# Sequence changes in a nanobody against a Methylomonas KTSC domain-containing protein

The surface covered by the binder, a nanobody (VHH), lay on a KTSC domain-containing protein from Methylomonas. It comprised two helical stretches, the loops adjoining them and a small area of strand. All structures and binding outcomes described here were computed, and none was measured.

Target sequence: MQMQAVKSSTIEVVGYDKDSRKMRVAFKDRPVQEFCHVPEQLFSDFLKARSKNRFYKRHLQNLFPC

Starting nanobody sequence: QVQLVESGGGLVQAGGSLRLSCAASGRLGSVRLYGWFRQAPGKEREFVAVVTSTPDYKDYAHSVKGRFTISRDNAKNTVYLQMNSLKPEDTAVYYCAVTLKLSLSSSYMYWGQGTQVTVSS

A model of the two together, with the target as the first chain:
């Protein structure tokens, strides 16, 4: 899974694998979180979000368990 | 606090179609995900499809993409799985599941009891 840097006060890099539908979020101060069965459009919208931390809390946090 | 009732399963010939329904009731204001999973005898339960609530993001397992369509009827609190071009490999018990977001840091997943789909060759 390729990781890319994002502009955020709390999130350092993120990655998504369209074949496995897995997403990873690496935080500056916390362990990496992995999410399963994540829709590709949801990842696209995360990348476009003005506040990635707010998007994470509303749409990802505790919602796509593996 | 949430009850899920699946229906629409049955016996169908290969190439045929079925539409599964999952009616949700109870405290639904925090539902964020509707999903379909399936389990064939002797196999692990596998993901089939998901739709989120507001906005509606959809995704499918590779094995069913192009054949199955997930949809929601918000007025009836019901999620559907339209299954076309069915194959014997699709034979399984199909489970509806929902995920509730209880707070910013917690969630809970409810499961239905399942509906049998049998595809004969």
């Amino acid at each position: 899974m390729q990781m890319q840097a994002v502009k955020s006060s709390t999130i350092e890099v993120v990655g998504y694998d369209k074949d496995s539908r897995k997403m990873r979020v690496a935080f500056k101060d916390r362990p990496v979180q992995e999410f399963c069965h994540v829709p590709e459009q949801l990842f696209s919208d995360f990348l476009k979000a003005r506040s990635k931390n707010r998007f994470y809390k509303r749409h990802l946090q505790n919602l796509f368990p593996c | 606090q949430v009850q899920l009732v699946e229906s629409g399963g049955g016996l169908v010939q290969a190439g045929g179609s079925l539409r599964l329904s999952c009616a949700a009731s109870g405290r639904l204001g925090s539902v964020r995900l509707y999903g379909w999973f399936r389990q064939a005898p002797g196999k692990e339960r596998e993901f089939v499809a998901v739709v989120t609530s507001t906005p509606d993001y959809k995704d499918y397992a590779h094995s069913v993409k192009g054949r199955f369509t997930i949809s929601r009827d918000n007025a009836k609190n019901t999620v559907y799985l339209q299954m076309n071009s069915l194959k014997p490999e699709d034979t399984a018990v199909y489970y509806c599941a929902v995920t509730l977001k209880l707070s910013l840091s917690s969630s809970y997943m409810y499961w239905g009891q399942g509906t049998q789909v049998t595809v004969s060759s």

Numbering is sequential along each chain and follows no antibody scheme. Residues belong to the binder unless marked as the target's. Each mutant was made from, and compared with, the best design so far, called the parent. The starting design had no reliably predicted position on the target.

## 1. Lys101Arg

The modelled interface after Lys101Arg was plausibly as stable as before. This CDR3 change preserved the positive charge, and neither design could be placed reliably on the target. The parent was kept.

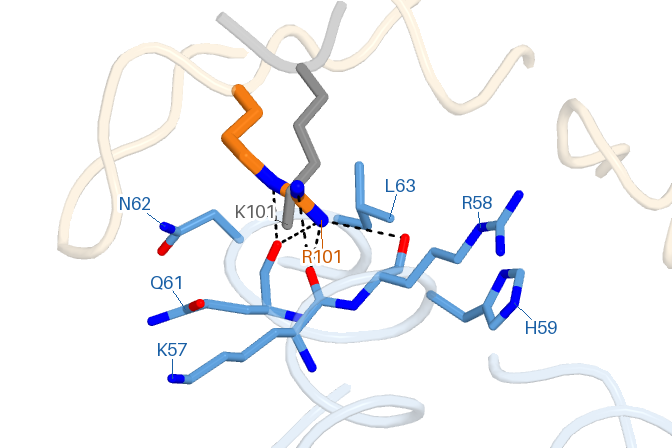
Lys101Arg, with the old side chain in gray, the new one in orange and target residues, including Lys57, Arg58 and Leu63, in blue. These views use one predicted model apiece and draw its polar contacts as dashes; some don't hold up in repeat predictions, and the text doesn't count them.

## 2. Ser105His

Ser105His against the parent was roughly a tie in predicted binding. A larger polar side chain in CDR3 left the binding mode unresolved, and the change was not retained.

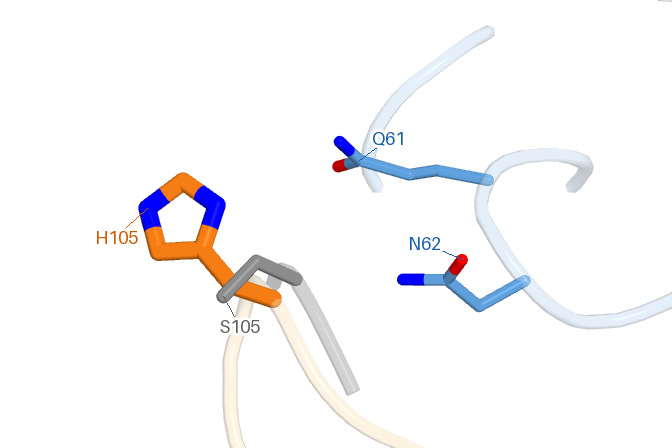
Ser105His with target Gln61 and Asn62.

## 3. Leu104Lys

When Leu104Lys was introduced, predicted binding held about steady. Exchanging a hydrophobic CDR3 side chain for a charged one produced no dependable pose, and the parent stood.

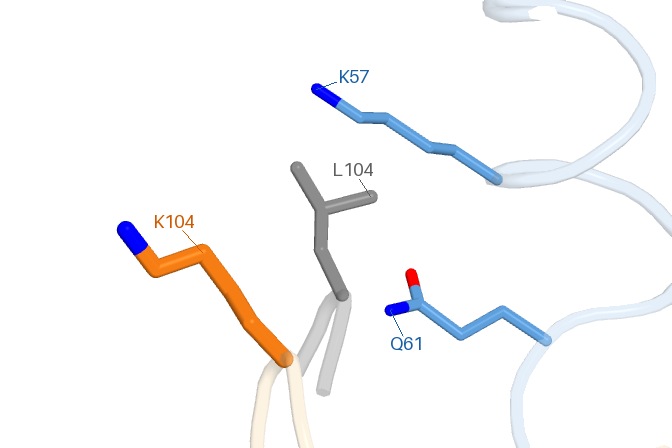
Leu104Lys with target Lys57 and Gln61.

## 4. Arg32Phe + Lys101Glu + Ser107Lys

Our model suggested that Arg32Phe + Lys101Glu + Ser107Lys had little effect on recognition of the target. Charges were rearranged across CDR1 and CDR3, but the placement remained uncertain. None of the changes was kept.

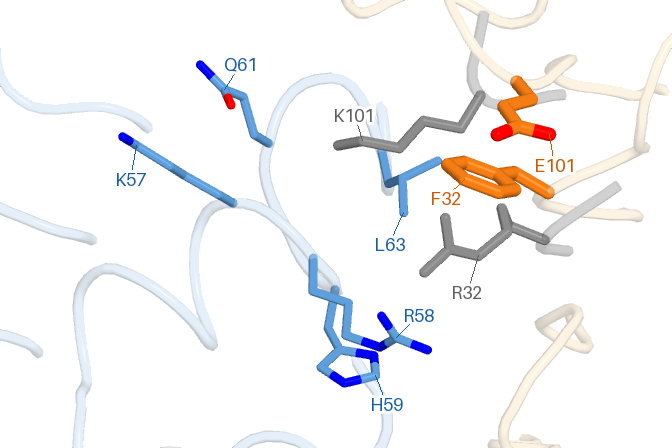
Arg32Phe and Lys101Glu with target residues including Lys57, Arg58 and Leu63.

## 5. Leu33Phe

The model suggested that Leu33Phe left affinity lower than before. An aromatic ring may have been too bulky at this CDR1 position, although neither design offered trustworthy contacts to support that inference. Leu33 was retained.

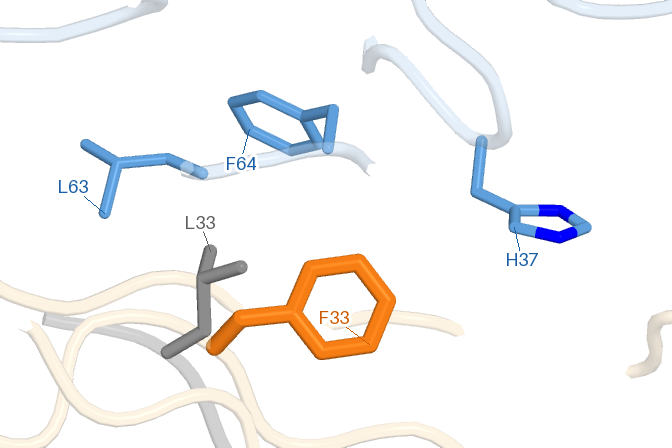
Leu33Phe with target His37, Leu63 and Phe64.

## 6. Tyr57Ile + Leu104His

The Tyr57Ile + Leu104His mutant was predicted to bind less strongly than the parent. CDR2 lost an aromatic ring and its hydroxyl, while CDR3 became more polar. Without a settled pose for either design, the decline could not be traced. Both changes were dropped.

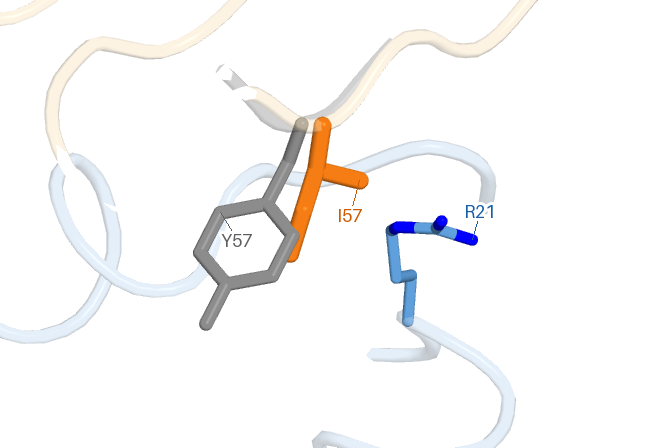
Tyr57Ile with target Arg21, the parent superimposed on the mutant's pose.

## 7. Met109Arg

The modelled interface after Met109Arg was plausibly more stable. The nanobody now took up a defined position, yet Arg109, in CDR3, made no consistent contact with the target, so its contacts did not explain the gain. This mutant became the parent.

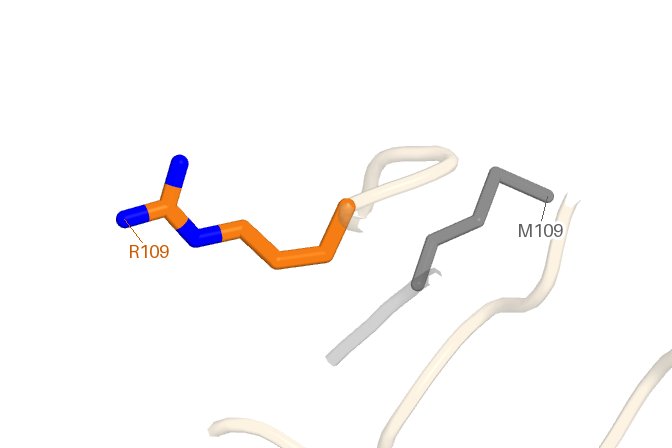
Met109Arg, with no target residue near enough to be drawn.

## 8. Leu33Asp + Ser107Thr

For Leu33Asp + Ser107Thr against the parent, a large advantage in predicted binding went to the parent, which was kept. Leu33 had rested against target Leu63 and Phe64, whereas Ser107 had only grazed target Pro65. The mutant lost its defined pose. Placing a carboxylate against hydrophobic side chains was the likelier cause, although it was not tested alone.

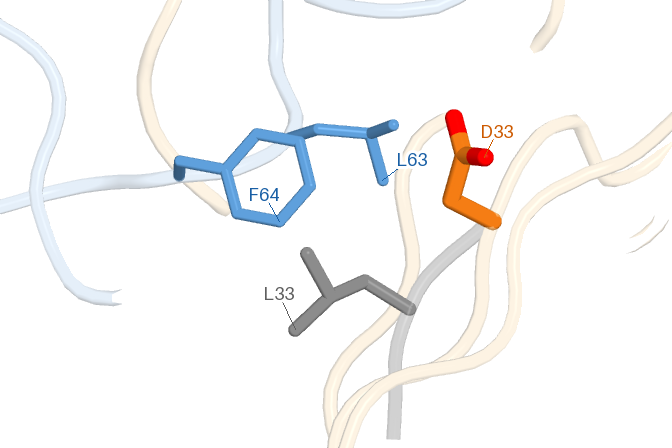
Leu33Asp with target Leu63 and Phe64.

## 9. Leu100Phe + Tyr108Arg

When Leu100Phe + Tyr108Arg was introduced, predicted binding held roughly steady. In CDR3, Leu100 had brushed target Asn62 and Tyr108 had lain against target Pro65, but neither replacement kept a steady contact. New packing of framework Phe37 on target His37, and of Arg109 on target Pro65, may have compensated. The parent was unchanged.

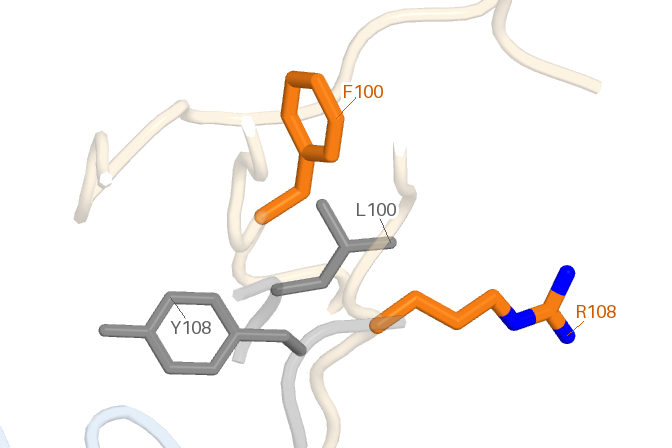
Leu100Phe and Tyr108Arg, the parent superimposed on the mutant's pose, with no target residue in range.

## 10. Tyr108Arg

Our model suggested that Tyr108Arg alone scarcely affected recognition. Position 108 again lost contact with target Pro65, and Thr99 no longer packed against target Leu63. Neither contact appeared essential, and the change was not adopted.

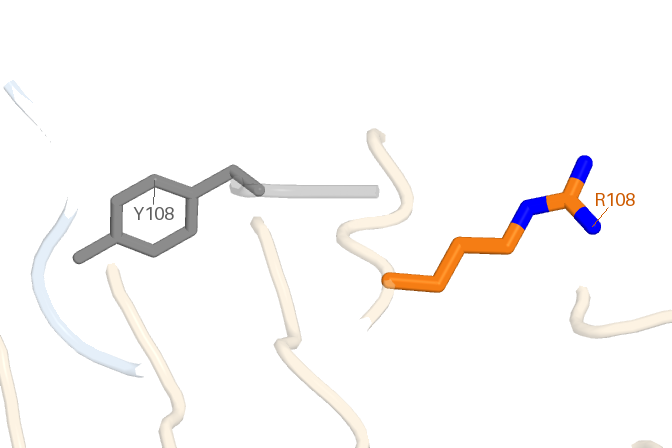
Tyr108Arg, the parent superimposed on the mutant's pose, with no target residue in range.

## 11. Asp59Tyr

The model suggested that Asp59Tyr lowered affinity. Asp59, in CDR2, had packed against target Arg21 and Pro39 and formed a salt bridge with that arginine. The mutant could not be placed reliably, perhaps because a bulky, neutral ring could not replace a compact carboxylate. Asp59 stayed.

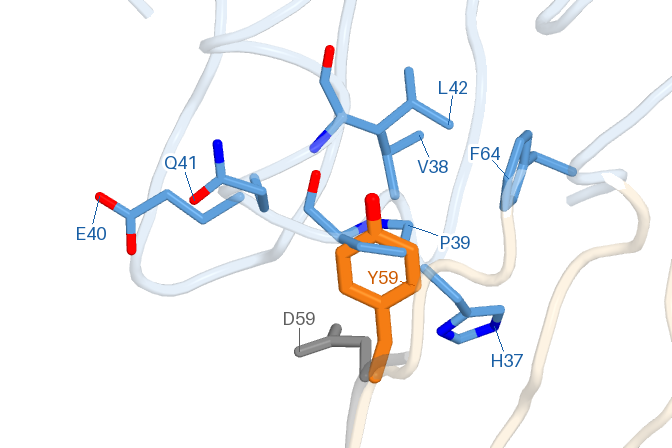
Asp59Tyr, superimposed on the parent's pose, with target residues including Pro39 and Glu40.

## 12. Thr52Ile

The Thr52Ile mutant was predicted to bind less strongly than the parent and was discarded. Thr52, in CDR2, had sat against target Phe64, and with isoleucine the pose became uncertain. Although more hydrophobic, isoleucine may have been too large, or the threonine hydroxyl may have supported the loop.

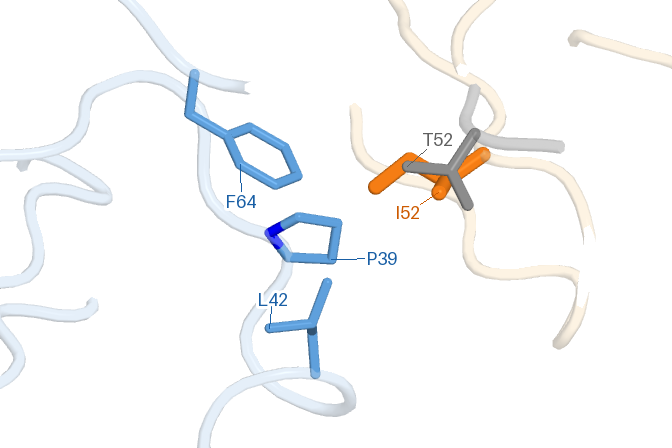
Thr52Ile with target Pro39, Leu42 and Phe64.

## 13. Tyr57Leu + Asp59Asn + Ser107Pro

The modelled interface after Tyr57Leu + Asp59Asn + Ser107Pro was plausibly far less stable. Tyr57 had lain across target Pro39, Gln41, Leu42 and Asp45, hydrogen-bonding to the last. The mutant lacked both that ring and the charge that had paired with target Arg21, and it had no dependable pose. These losses probably mattered, although proline at the lightly engaged position 107 could also have distorted CDR3. The parent was kept.

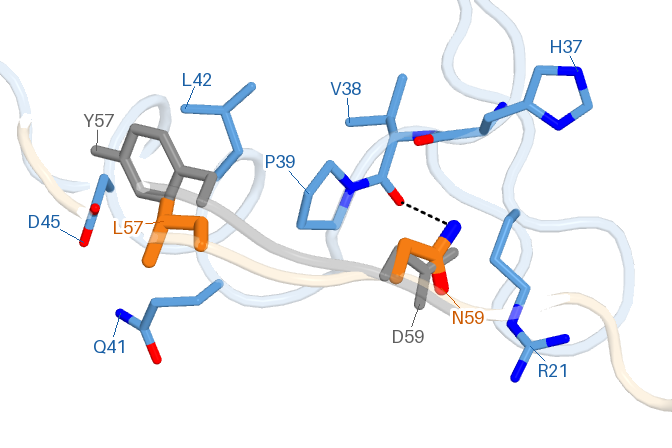
Tyr57Leu and Asp59Asn with target residues including Arg21, Pro39 and Asp45.

## 14. Thr54Ile + Asp56Gly

For Thr54Ile + Asp56Gly against the parent, a large advantage in predicted binding went to the mutant. Position 54 only grazed target His59 before and after, and position 56 had no steady contact in either design. Elsewhere, Val50 gained packing against target Phe64. Direct contacts thus explained little. Glycine may have let CDR2 adopt a more favorable conformation, but the changes were not separated. Both were carried forward.

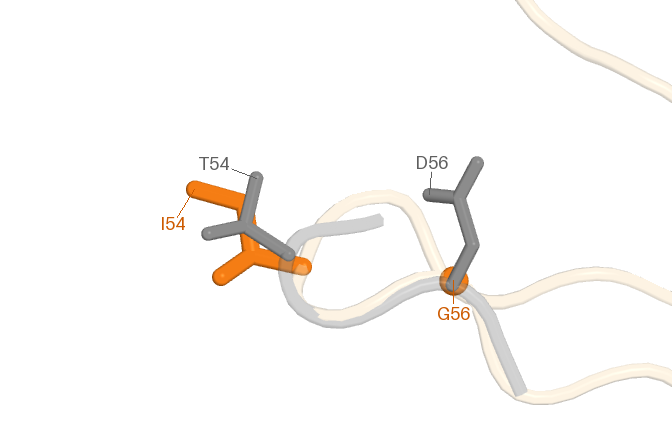
Thr54Ile and Asp56Gly, with no target residue near enough to be drawn.

## 15. Lys58Ile + Leu104Asp

When Lys58Ile + Leu104Asp was introduced, predicted binding declined. Both positions stayed peripheral, 58 (CDR2) beside target Pro39 and 104 beside target Asn62 and now Gln61. Ser105 and Ser107 gained hydrogen bonds to target Asn62, and Arg109 met target Pro65. However, Val50 and Thr52 lost their packing on target Phe64, as did Tyr108 on target Pro65, which may have outweighed the gains. The mutant was set aside.

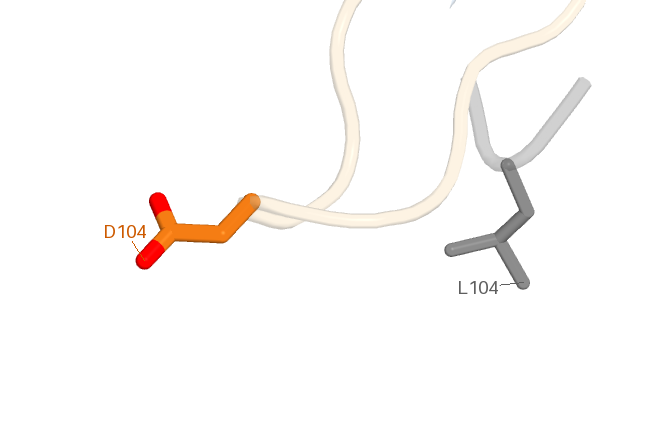
Leu104Asp, the parent superimposed on the mutant's pose, with no target residue in range.

## 16. Leu33Val + Thr99Asp + Ser107Ala

Our model suggested that Leu33Val + Thr99Asp + Ser107Ala enhanced recognition. Val33 packed against target Leu63 and Phe64, where this parent's Leu33 had met only the latter. In CDR3, position 99 exchanged packing on target Leu63 for a hydrogen bond to the backbone of target Phe64. Position 107 went from skimming target Pro65 to resting on target Asn62.

Elsewhere, Phe37 and Phe47 gained packing on target His37 and Arg21, respectively, and Val50 shifted from target Phe64 to target Pro39. His62 lost a hydrogen bond to the backbone of target Asp19, and Tyr108 left target Pro65. The fit around the target's C-terminal loop may have improved, but no single change could be credited. This mutant became the parent.

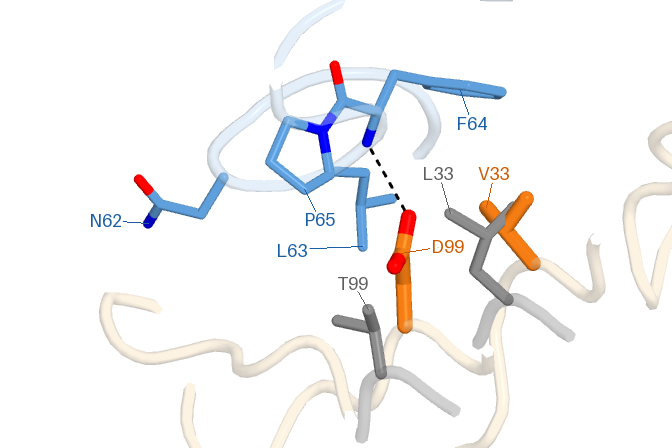
Leu33Val and Thr99Asp with target Asn62, Leu63, Phe64 and Pro65.

## 17. Leu104Asp + Ser105Tyr

The model suggested that Leu104Asp + Ser105Tyr left affinity about where it was. Position 104 still brushed target Gln61, and now also target Asn62. The backbone hydrogen bond from Ser105 to target Asn62 gave way to a glancing contact, at no evident net cost. The parent stood.

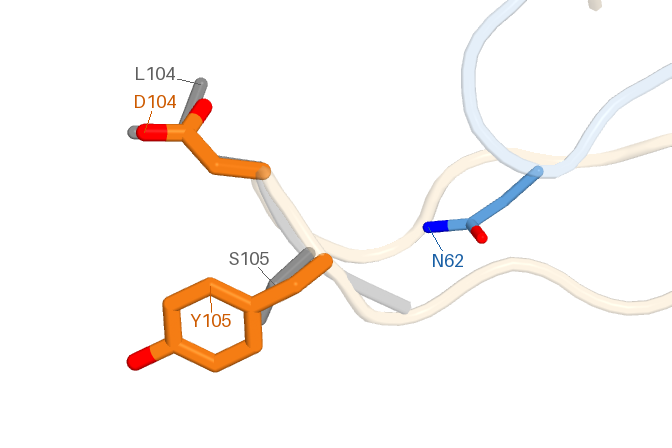
Leu104Asp and Ser105Tyr with target Asn62.

## 18. Tyr57Lys + Asp59Lys + Arg109Ala

The Tyr57Lys + Asp59Lys + Arg109Ala mutant was predicted to bind far less strongly than the parent. Tyr57 had hydrogen-bonded to target Asp45 and Asp59 to the backbone of target Glu40, while Arg109 had rested on target Pro65. No reliable pose remained. Loss of the tyrosine's packing and repulsion between Lys59 and target Arg21 were possible contributors. The changes were rejected.

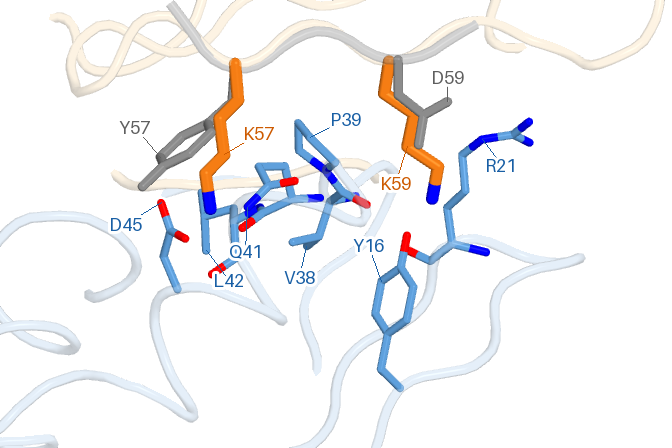
Tyr57Lys and Asp59Lys, superimposed on the parent's pose, with target residues including Arg21, Pro39 and Asp45.

## 19. Leu100Val + Leu104Asp

The modelled interface after Leu100Val + Leu104Asp was plausibly as stable as before, and the parent was kept. In both designs, position 100 lacked steady contact and position 104 only skimmed target Gln61. Repeated tolerance of Leu104Asp pointed tentatively to Lys58Ile as the liability in mutant 15, although that mutant had a different parent.

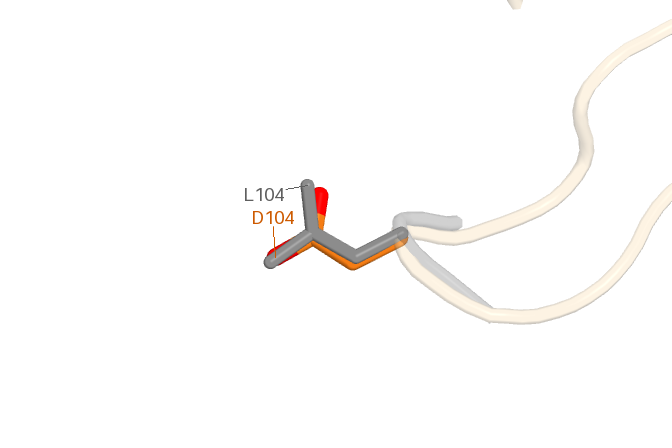
Leu104Asp, with no target residue near enough to be drawn.

## The resulting design and the target's preferences

Mutant 16 was the best design overall and was predicted to bind far better than the start. It carried Leu33Val + Thr54Ile + Asp56Gly + Thr99Asp + Ser107Ala + Met109Arg, and its interface was modelled with confidence.

Final nanobody sequence: QVQLVESGGGLVQAGGSLRLSCAASGRLGSVRVYGWFRQAPGKEREFVAVVTSIPGYKDYAHSVKGRFTISRDNAKNTVYLQMNSLKPEDTAVYYCAVDLKLSLSSAYRYWGQGTQVTVSS

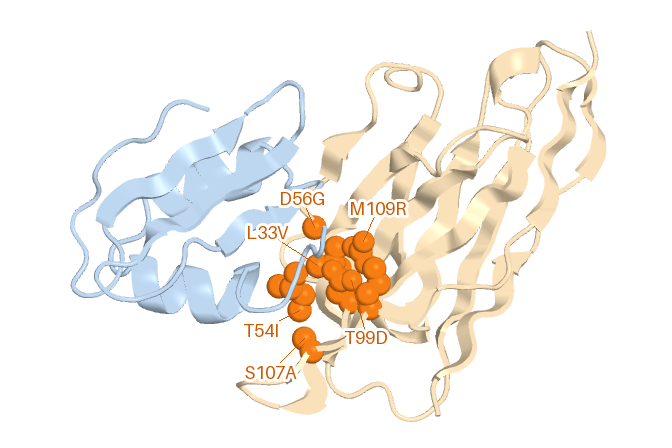
The whole complex, with the target in pale blue, the binder in pale orange and side chains that differ from the start as orange spheres.

The predictions favored a binder that engaged two patches. On the first, they favored tyrosine at position 57, packing across target Pro39, Gln41 and Leu42 and hydrogen-bonding to target Asp45, and aspartate at 59 beside target Arg21 and Glu40. Framework Phe37, Phe47 and Tyr60 added contacts around target His37 and Arg21.

On the second, around target Leu63 and Phe64, they favored a modest aliphatic side chain at 33, best in the combination of Val33, Asp99 and Ala107. Arg32 and Lys101 also lay against target Leu63 and hydrogen-bonded to the neighboring helix backbone. Arg109 and the Ile54 and Gly56 pair were favored for reasons their contacts did not reveal, whereas positions 100, 104, 105 and 108 appeared permissive.

The predictions disfavored phenylalanine at 33, isoleucine at 52 and tyrosine at 59. On evidence from combined changes only, they also argued against aspartate at 33, asparagine or lysine at 59, and replacing Tyr57.